Nanobody replacements against a Gloeobacterales transcriptional regulator

The target was a transcriptional regulator from Gloeobacterales.

Target sequence: MPFPRSRSRPPKLRLPLVLNREECEVLGCALEQAIAEAAPGSDELALLYTLLRKTERIGRKFADEATRWGTDDLGDD

Starting nanobody sequence: QVQLQESGGGLVQAGGSLRLSCAASGRISVIFIMGWYRQAPGKERELVATIGNWGVTKYADSVRGRFTIARDNAKNTVYLQMNSLNPEDTAVYYCNADAIPEGAEGYSPYWGQGTQVTVSS

This is the structural model for those sequences.
């Protein structure tokens, strides 16, 4: 019966997305295609940019982990 | 914040070519989409081409096959190669980017001052 962390109001539910390198590349391209068709200044466009930024951060982790660990196996997928 | 600087405009004869460049500078957290819009006298500004960091492009139908957009992410620079120019391409061409400056939470659109392209017959 462990409860969540003690907070004055609970945060909205957020769940992680775990991607491999190929999935990250496909998702980035798909998001940019949707961005190209979104109305300027729309809430949809703002959300698409938020998703694209998250996708880019995941993509950079593949390069950062390889650099940090040297011969680490990040390049395998 | 974010500044966009266009170059490469000028006067050219019909059938000729020009290459526009636009460099983004300043304290920038991320640049999402870069591109070009144009505005002829008495007309509304219209999309010419855009390109994202992942290489997705979009072109106006009127320039497809004649114009090519390219981006050098290392230099935060976008290029527009314009071939087979005709007088209807005469306009002020504006560089555009959606970006987040350092310290900001949301994106904003940024615009250059524009560069004139004039195509004579």
């Amino acid at each position: 019966m462990p409860f969540p962390r003690s907070r004055s109001r609970p945060p909205k539910l957020r769940l992680p997305l775990v991607l491999n390198r190929e999935e990250c590349e496909v998702l980035g391209c798909a998001l940019e295609q949707a961005i190209a068709e979104a109305a300027p200044g729309s809430d949809e466009l703002a959300l698409l940019y938020t998703l694209l930024r998250k996708t880019e951060r995941i993509g950079r982790k593949f390069a950062d982990e390889a650099t940090r660990w040297g011969t680490d196996d990040l390049g395998d997928d | 914040q974010v500044q966009l600087q266009e170059s490469g405009g000028g006067l050219v004869q019909a059938g000729g070519s020009l290459r526009l460049s636009c460099a983004a500078s300043g304290r920038i957290s991320v640049i999402f989409i870069m591109g070009w819009y144009r505005q002829a006298p008495g007309k509304e500004r219209e999309l010419v081409a855009t390109i994202g960091n992942w290489g997705v492009t979009k072109y106006a139908d009127s320039v497809r096959g004649r114009f090519t957009i390219a981006r050098d992410n290392a230099k935060n620079t976008v290029y527009l190669q314009m071939n087979s120019l005709n007088p209807e391409d005469t306009a002020v061409y504006y560089c555009n980017a959606d970006a987040i400056p350092e310290g900001a939470e949301g994106y904003s659109p940024y615009w250059g001052q524009g560069t004139q392209v004039t195509v004579s017959s």

All structures and binding outcomes here were predicted by computation, and none was measured.

V56L, in the binder's CDR2, reduced predicted binding relative to the starting design. Val56 had rested against target Cys29, Glu32 and Gln33, with a backbone hydrogen bond to Glu32. The mutant could not be placed reliably, so a poor fit of leucine's longer, forked side chain was only a possible explanation.

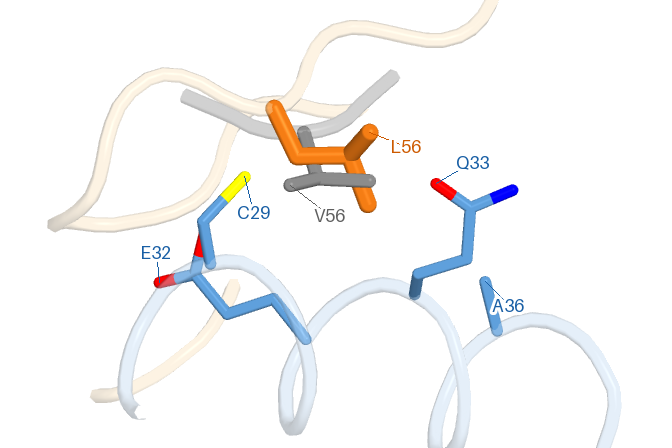
V56L beside target Cys29, Glu32, Gln33 and Ala36, with the old side chain gray, the new one orange and target residues blue. These views use one predicted model apiece and draw its polar contacts as dashes; some don't hold up in repeat predictions, and the text doesn't count them.

Under G52Y in CDR2 and I100W in CDR3, predicted binding was far worse. Binder Gly52 had only grazed target Glu32, while Ile100 lay against target Arg53. No dependable complex emerged. Both replacements added bulk, and either could have crowded the interface.

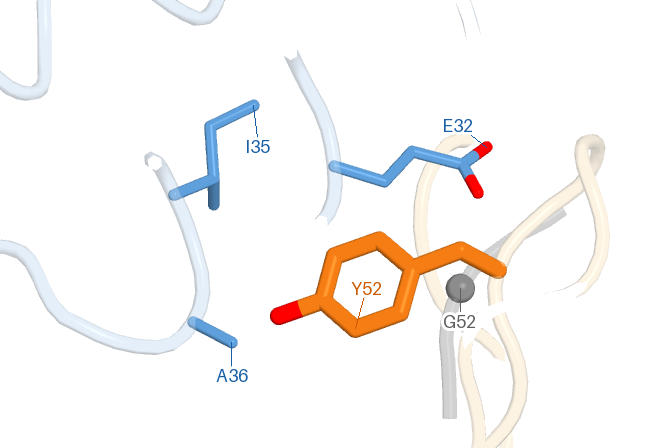
G52Y with target Glu32, Ile35 and Ala36.

The computed affinity of the CDR1 mutant F32L came out about even with the starting design, which was retained. Leucine kept the phenylalanine's contacts with target Tyr49 and Leu52 but not Arg53. Binder Ser29 lost its hydrogen bond to target Arg53, and binder Trp54 left target Leu52. A new contact between binder Val30 and target Glu56 may have compensated.

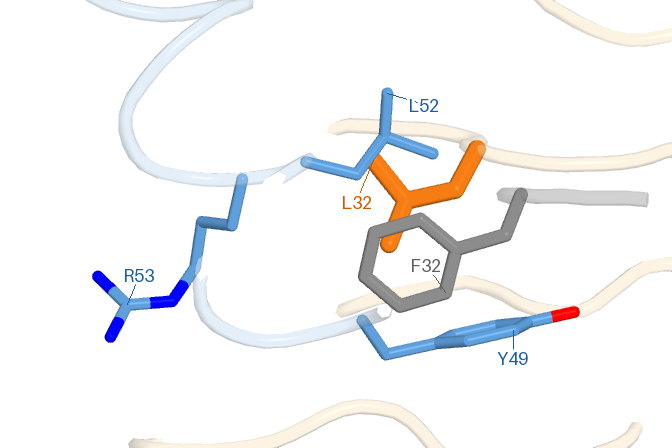
F32L with target Tyr49, Leu52 and Arg53.

Given N53Q in CDR2 and Y107F in CDR3, the mutant was expected to fall short of the starting design in binding. Binder Asn53 had made a backbone hydrogen bond to target Glu32, and Tyr107 had covered target Leu45, Ala46 and Tyr49. The new placement was uncertain, and the effects of the longer amide and the missing hydroxyl could not be separated.

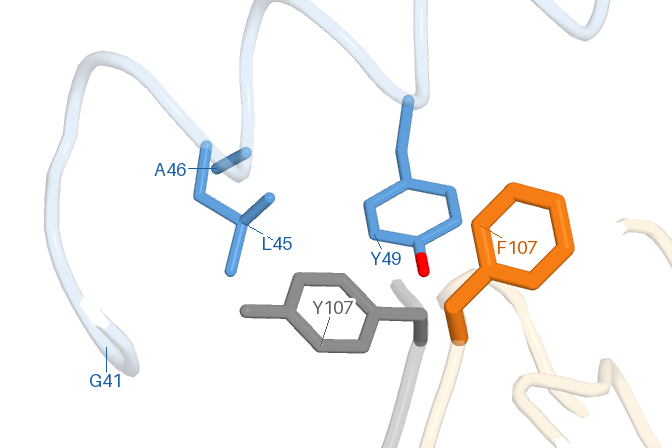
Y107F with target Gly41, Leu45, Ala46 and Tyr49.

With S29F in CDR1, the modelled grip on the target loosened greatly. Serine had hydrogen-bonded to target Arg53. A large nonpolar ring may have suited that polar spot poorly, though there was no trustworthy pose to confirm it.

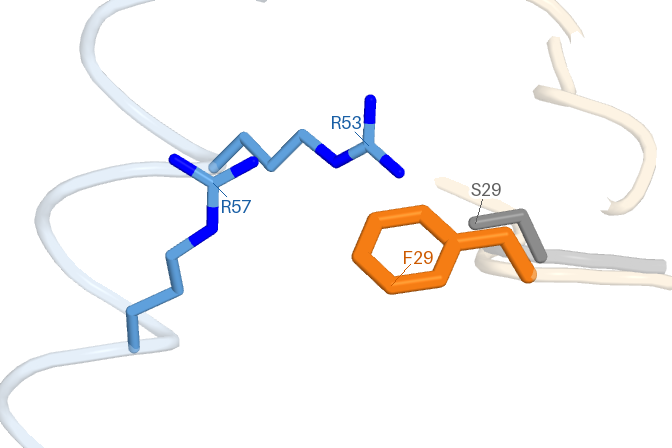
S29F laid onto the earlier design's pose, with target Arg53 and Arg57.

Next to the starting design, the mutant with I33W in CDR1 and W54F in CDR2 was predicted to bind better. Ile33 had scarcely reached target Tyr49, whereas tryptophan, with its broad ring and NH donor, hydrogen-bonded to it and packed against target Glu32, Ile35 and Tyr49. Phe54 kept the old ring's contacts with target Glu25, Gly28, Cys29, Glu32, Leu52, Thr55 and Glu56, losing Cys24.

Elsewhere, binder Val30 met target Glu56, and the backbone of binder Gly55 bonded to target Glu32, while binder Asp98 and Tyr107 released target Tyr49 and Leu45, respectively. Trp33 plausibly filled unused space, but neither replacement was tested alone. Both were carried forward.

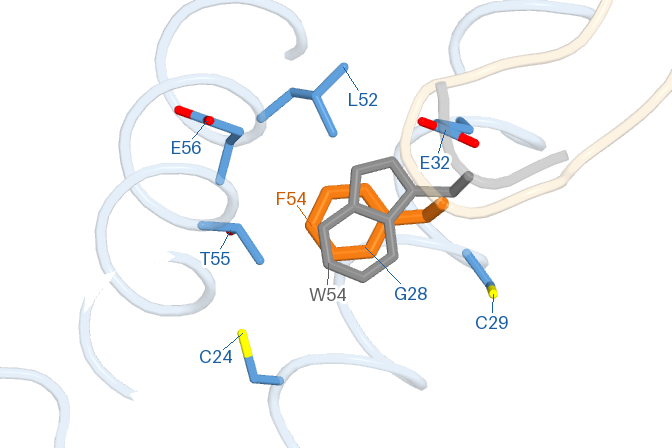
W54F with target Cys24, Gly28, Cys29, Glu32, Leu52, Thr55 and Glu56.

G52A with Y107D sharply reduced predicted binding relative to the best design so far. Binder Gly52 had brushed target Glu32, and Tyr107 had leaned on target Tyr49. The mutant had no reliable placement. There may have been no room for alanine's methyl group, or the short, charged aspartate may have been a poor substitute for a ring.

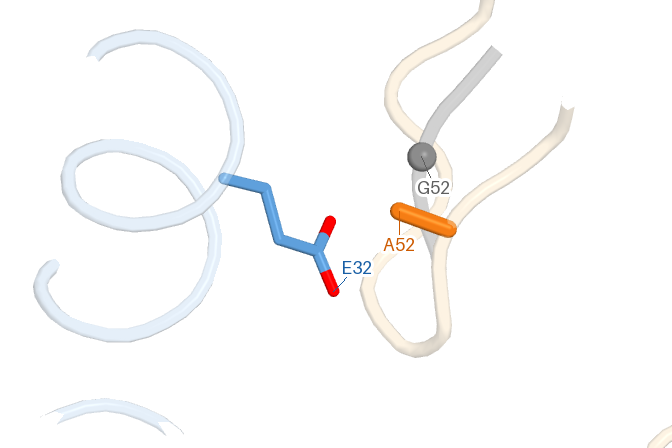
G52A with target Glu32.

Under N53R, computed binding was worse. The binder's new arginine kept the backbone hydrogen bond to target Glu32 and added packing and a salt bridge with target Glu56. Binder Glu105 also gained a backbone hydrogen bond to the target's own Arg53. These gains did not explain the decline.

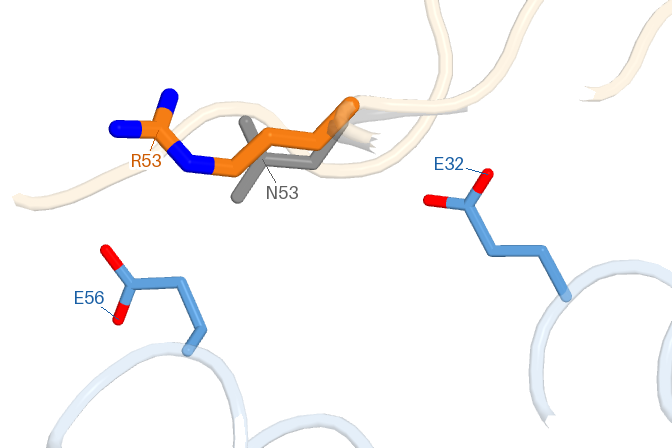
N53R with target Glu32 and Glu56.

The predicted affinity of the mutant carrying V30Y in CDR1 and V56L came out far behind the best design so far. Binder Val30 had touched target Glu56, and Val56 had sat on target Cys29, Glu32 and Gln33. As with V56L alone, no convincing complex formed, leaving the tyrosine's share of the loss unknown.

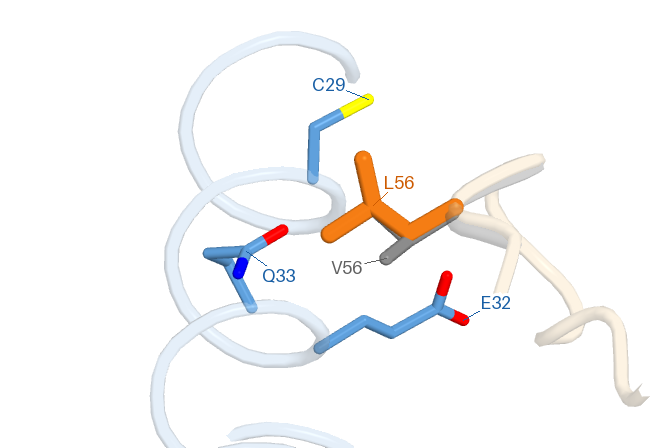
V56L laid onto the earlier design's pose, with target Cys29, Glu32 and Gln33.

Given F54Y and Y107K, binding was expected to fall well short of the best design so far. Binder Tyr54 lost the contacts with target Thr55 and Glu56, perhaps because its hydroxyl was hard to accommodate. Lys107 made no lasting contact where tyrosine had met target Tyr49, although binder Asp98 regained its hydrogen bond to that residue. Either loss of packing could have mattered.

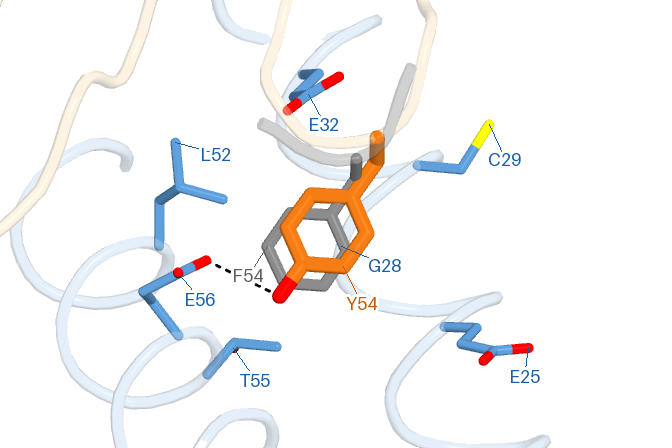
F54Y with target Glu25, Gly28, Cys29, Glu32, Leu52, Thr55 and Glu56.

With V30I, the predicted grip neither tightened nor loosened appreciably. The slightly larger isoleucine reached target Arg53 as well as Glu56, but the extra contact brought no evident benefit, and valine stayed.

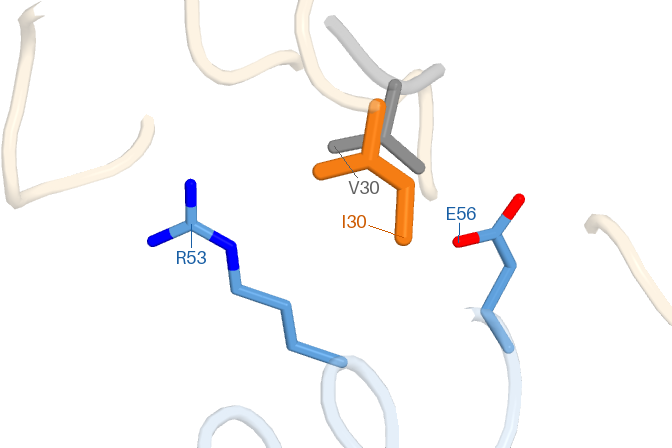
V30I with target Arg53 and Glu56.

Next to the best design so far, the F32I mutant was predicted to bind far worse. The binder's ring had spanned target Tyr49, Leu52 and Arg53, and with isoleucine the pose became uncertain. Since leucine had been tolerated earlier, branching close to the backbone seemed a likelier cause than loss of aromaticity.

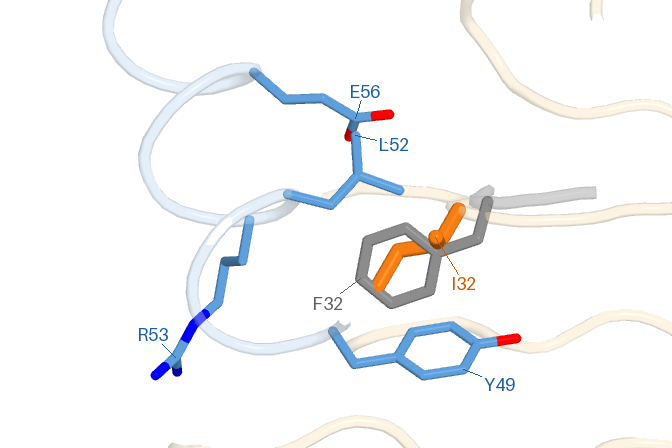
F32I with target Tyr49, Leu52, Arg53 and Glu56.

V56F improved predicted binding relative to the best design so far. Phenylalanine kept the backbone hydrogen bond to target Glu32 and the packing against Glu32 and Gln33, while trading target Cys29 for Ala36. Binder Phe54 lost touch with target Glu25. A flat ring may have lain along this helix better than either valine or leucine could. V56F was carried forward.

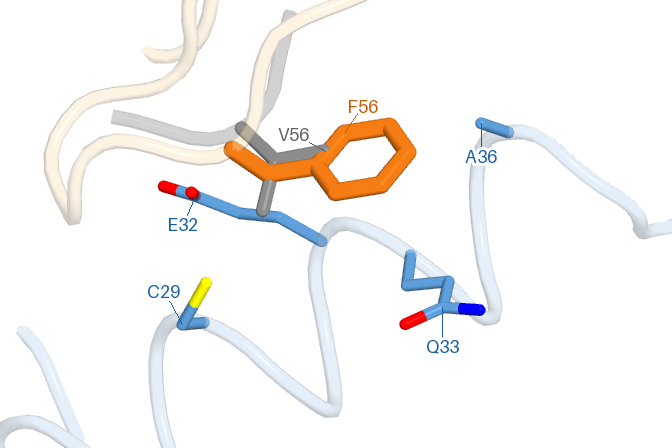
V56F with target Cys29, Glu32, Gln33 and Ala36.

Under V30I and F32I together, modelled binding was worse. Binder Ile30 touched target Glu56 as valine had, but Ile32 held only target Tyr49, giving up Leu52 and Arg53. The earlier single replacements pointed to F32I as the likelier cause.

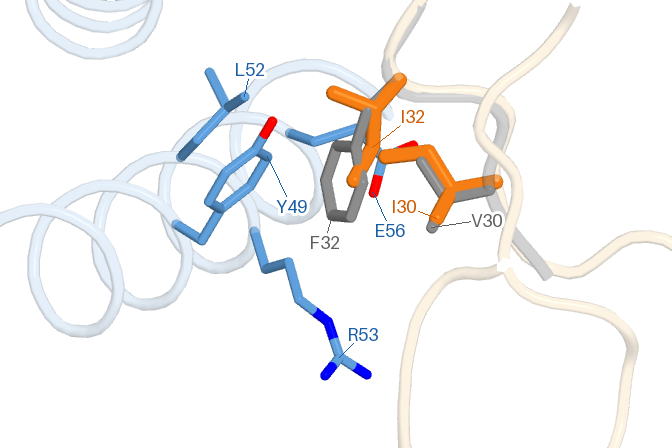
F32I and V30I with target Tyr49, Leu52, Arg53 and Glu56.

When F32L was tried on the best design so far, its computed affinity came out about even, and phenylalanine was kept. Leucine also held only target Tyr49, so the contacts did not explain why it fared better than isoleucine. Side-chain shape within the binder's loop remained a possible reason.

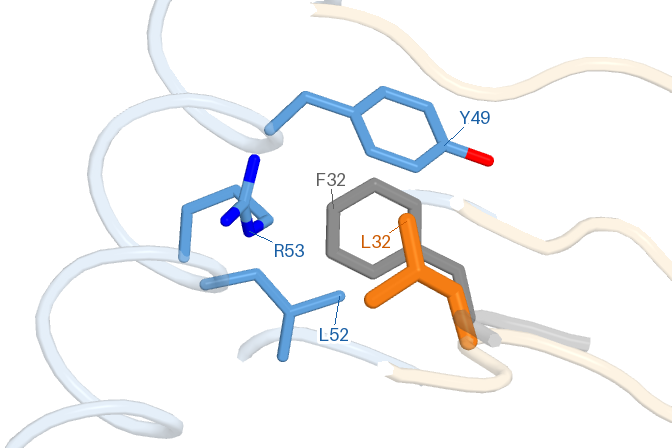
F32L with target Tyr49, Leu52 and Arg53.

Given G55H in CDR2 and Y107H, the mutant was expected to surpass the best design so far in binding. Binder His55 preserved the backbone hydrogen bond to target Glu32, and His107 kept a ring against target Tyr49. The gains lay nearby, where binder Phe54 recovered target Glu25 and binder Phe56 reached target Cys29. This suggested that CDR2 had settled more closely, though neither histidine could be credited alone. Both were carried forward.

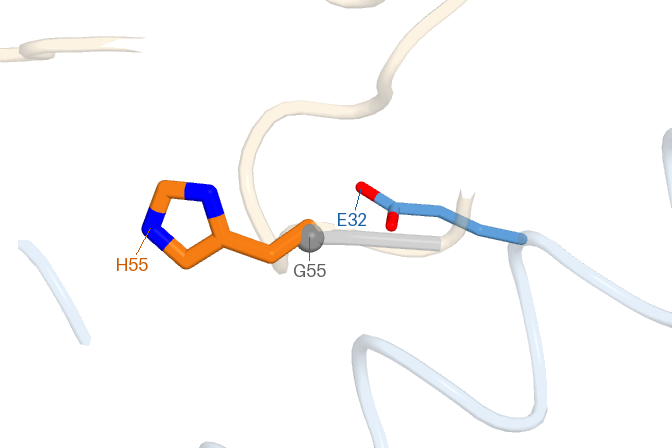
G55H with target Glu32.

With F54T and F56T, the predicted grip loosened greatly. Between them, the binder's rings had covered the target helix from Cys24 to Ala36, along with target Leu52, Thr55 and Glu56. Small, polar threonines probably could not replace that surface, and the mutant found no dependable position.

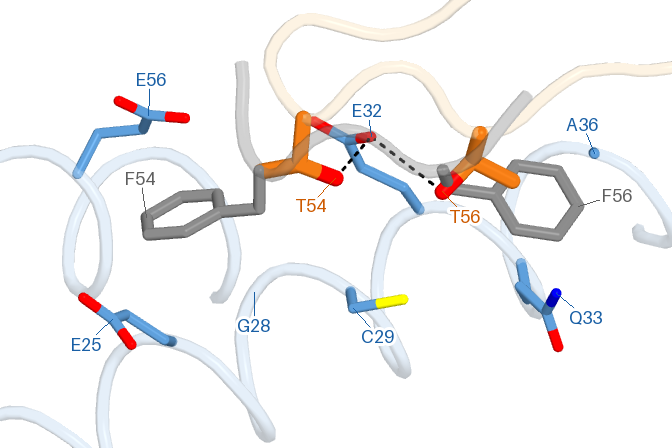
F54T and F56T with target Glu25, Gly28, Cys29, Glu32, Gln33, Ala36 and Glu56.

The best design overall carried I33W, W54F, G55H, V56F and Y107H. It was predicted to bind far better than the starting nanobody, with a confidently modelled interface.

Final sequence: QVQLQESGGGLVQAGGSLRLSCAASGRISVIFWMGWYRQAPGKERELVATIGNFHFTKYADSVRGRFTIARDNAKNTVYLQMNSLNPEDTAVYYCNADAIPEGAEGHSPYWGQGTQVTVSS

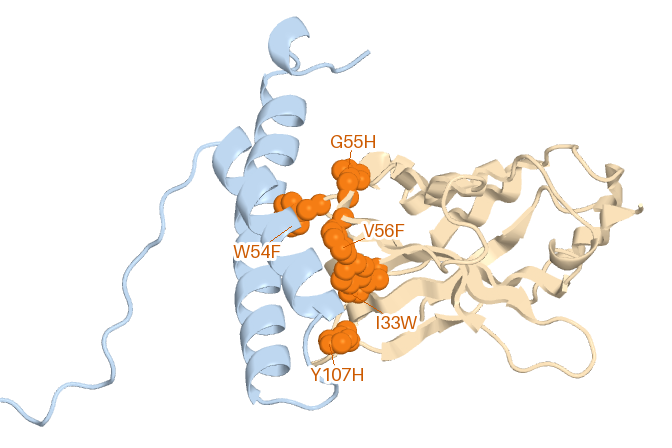
The whole final complex, with the target pale blue, the binder pale orange and side chains that differ from the start as orange spheres.

Against this target, the predictions favored aromatic rings laid across its helices, with the backbone of binder positions 53 to 56 hydrogen-bonded to target Glu32. In CDR2, that meant phenylalanine at 54, bridging the stretches around target Gly28 and Leu52, and phenylalanine at 56, reaching target Ala36. Around target Tyr49, they favored binder tryptophan at 33, phenylalanine or leucine at 32, and a ring at 107. Valine or isoleucine served at 30. Support for binder Trp33 and Phe54 came only as a pair, as did that for His55 and His107.

The predictions disfavored binder phenylalanine at 29, isoleucine at 32, leucine at 56 and arginine at 53, despite its salt bridge. Paired replacements also argued, less specifically, against enlarging binder Gly52, putting a charge at 107, or exchanging the CDR2 phenylalanines for hydroxyl-bearing side chains.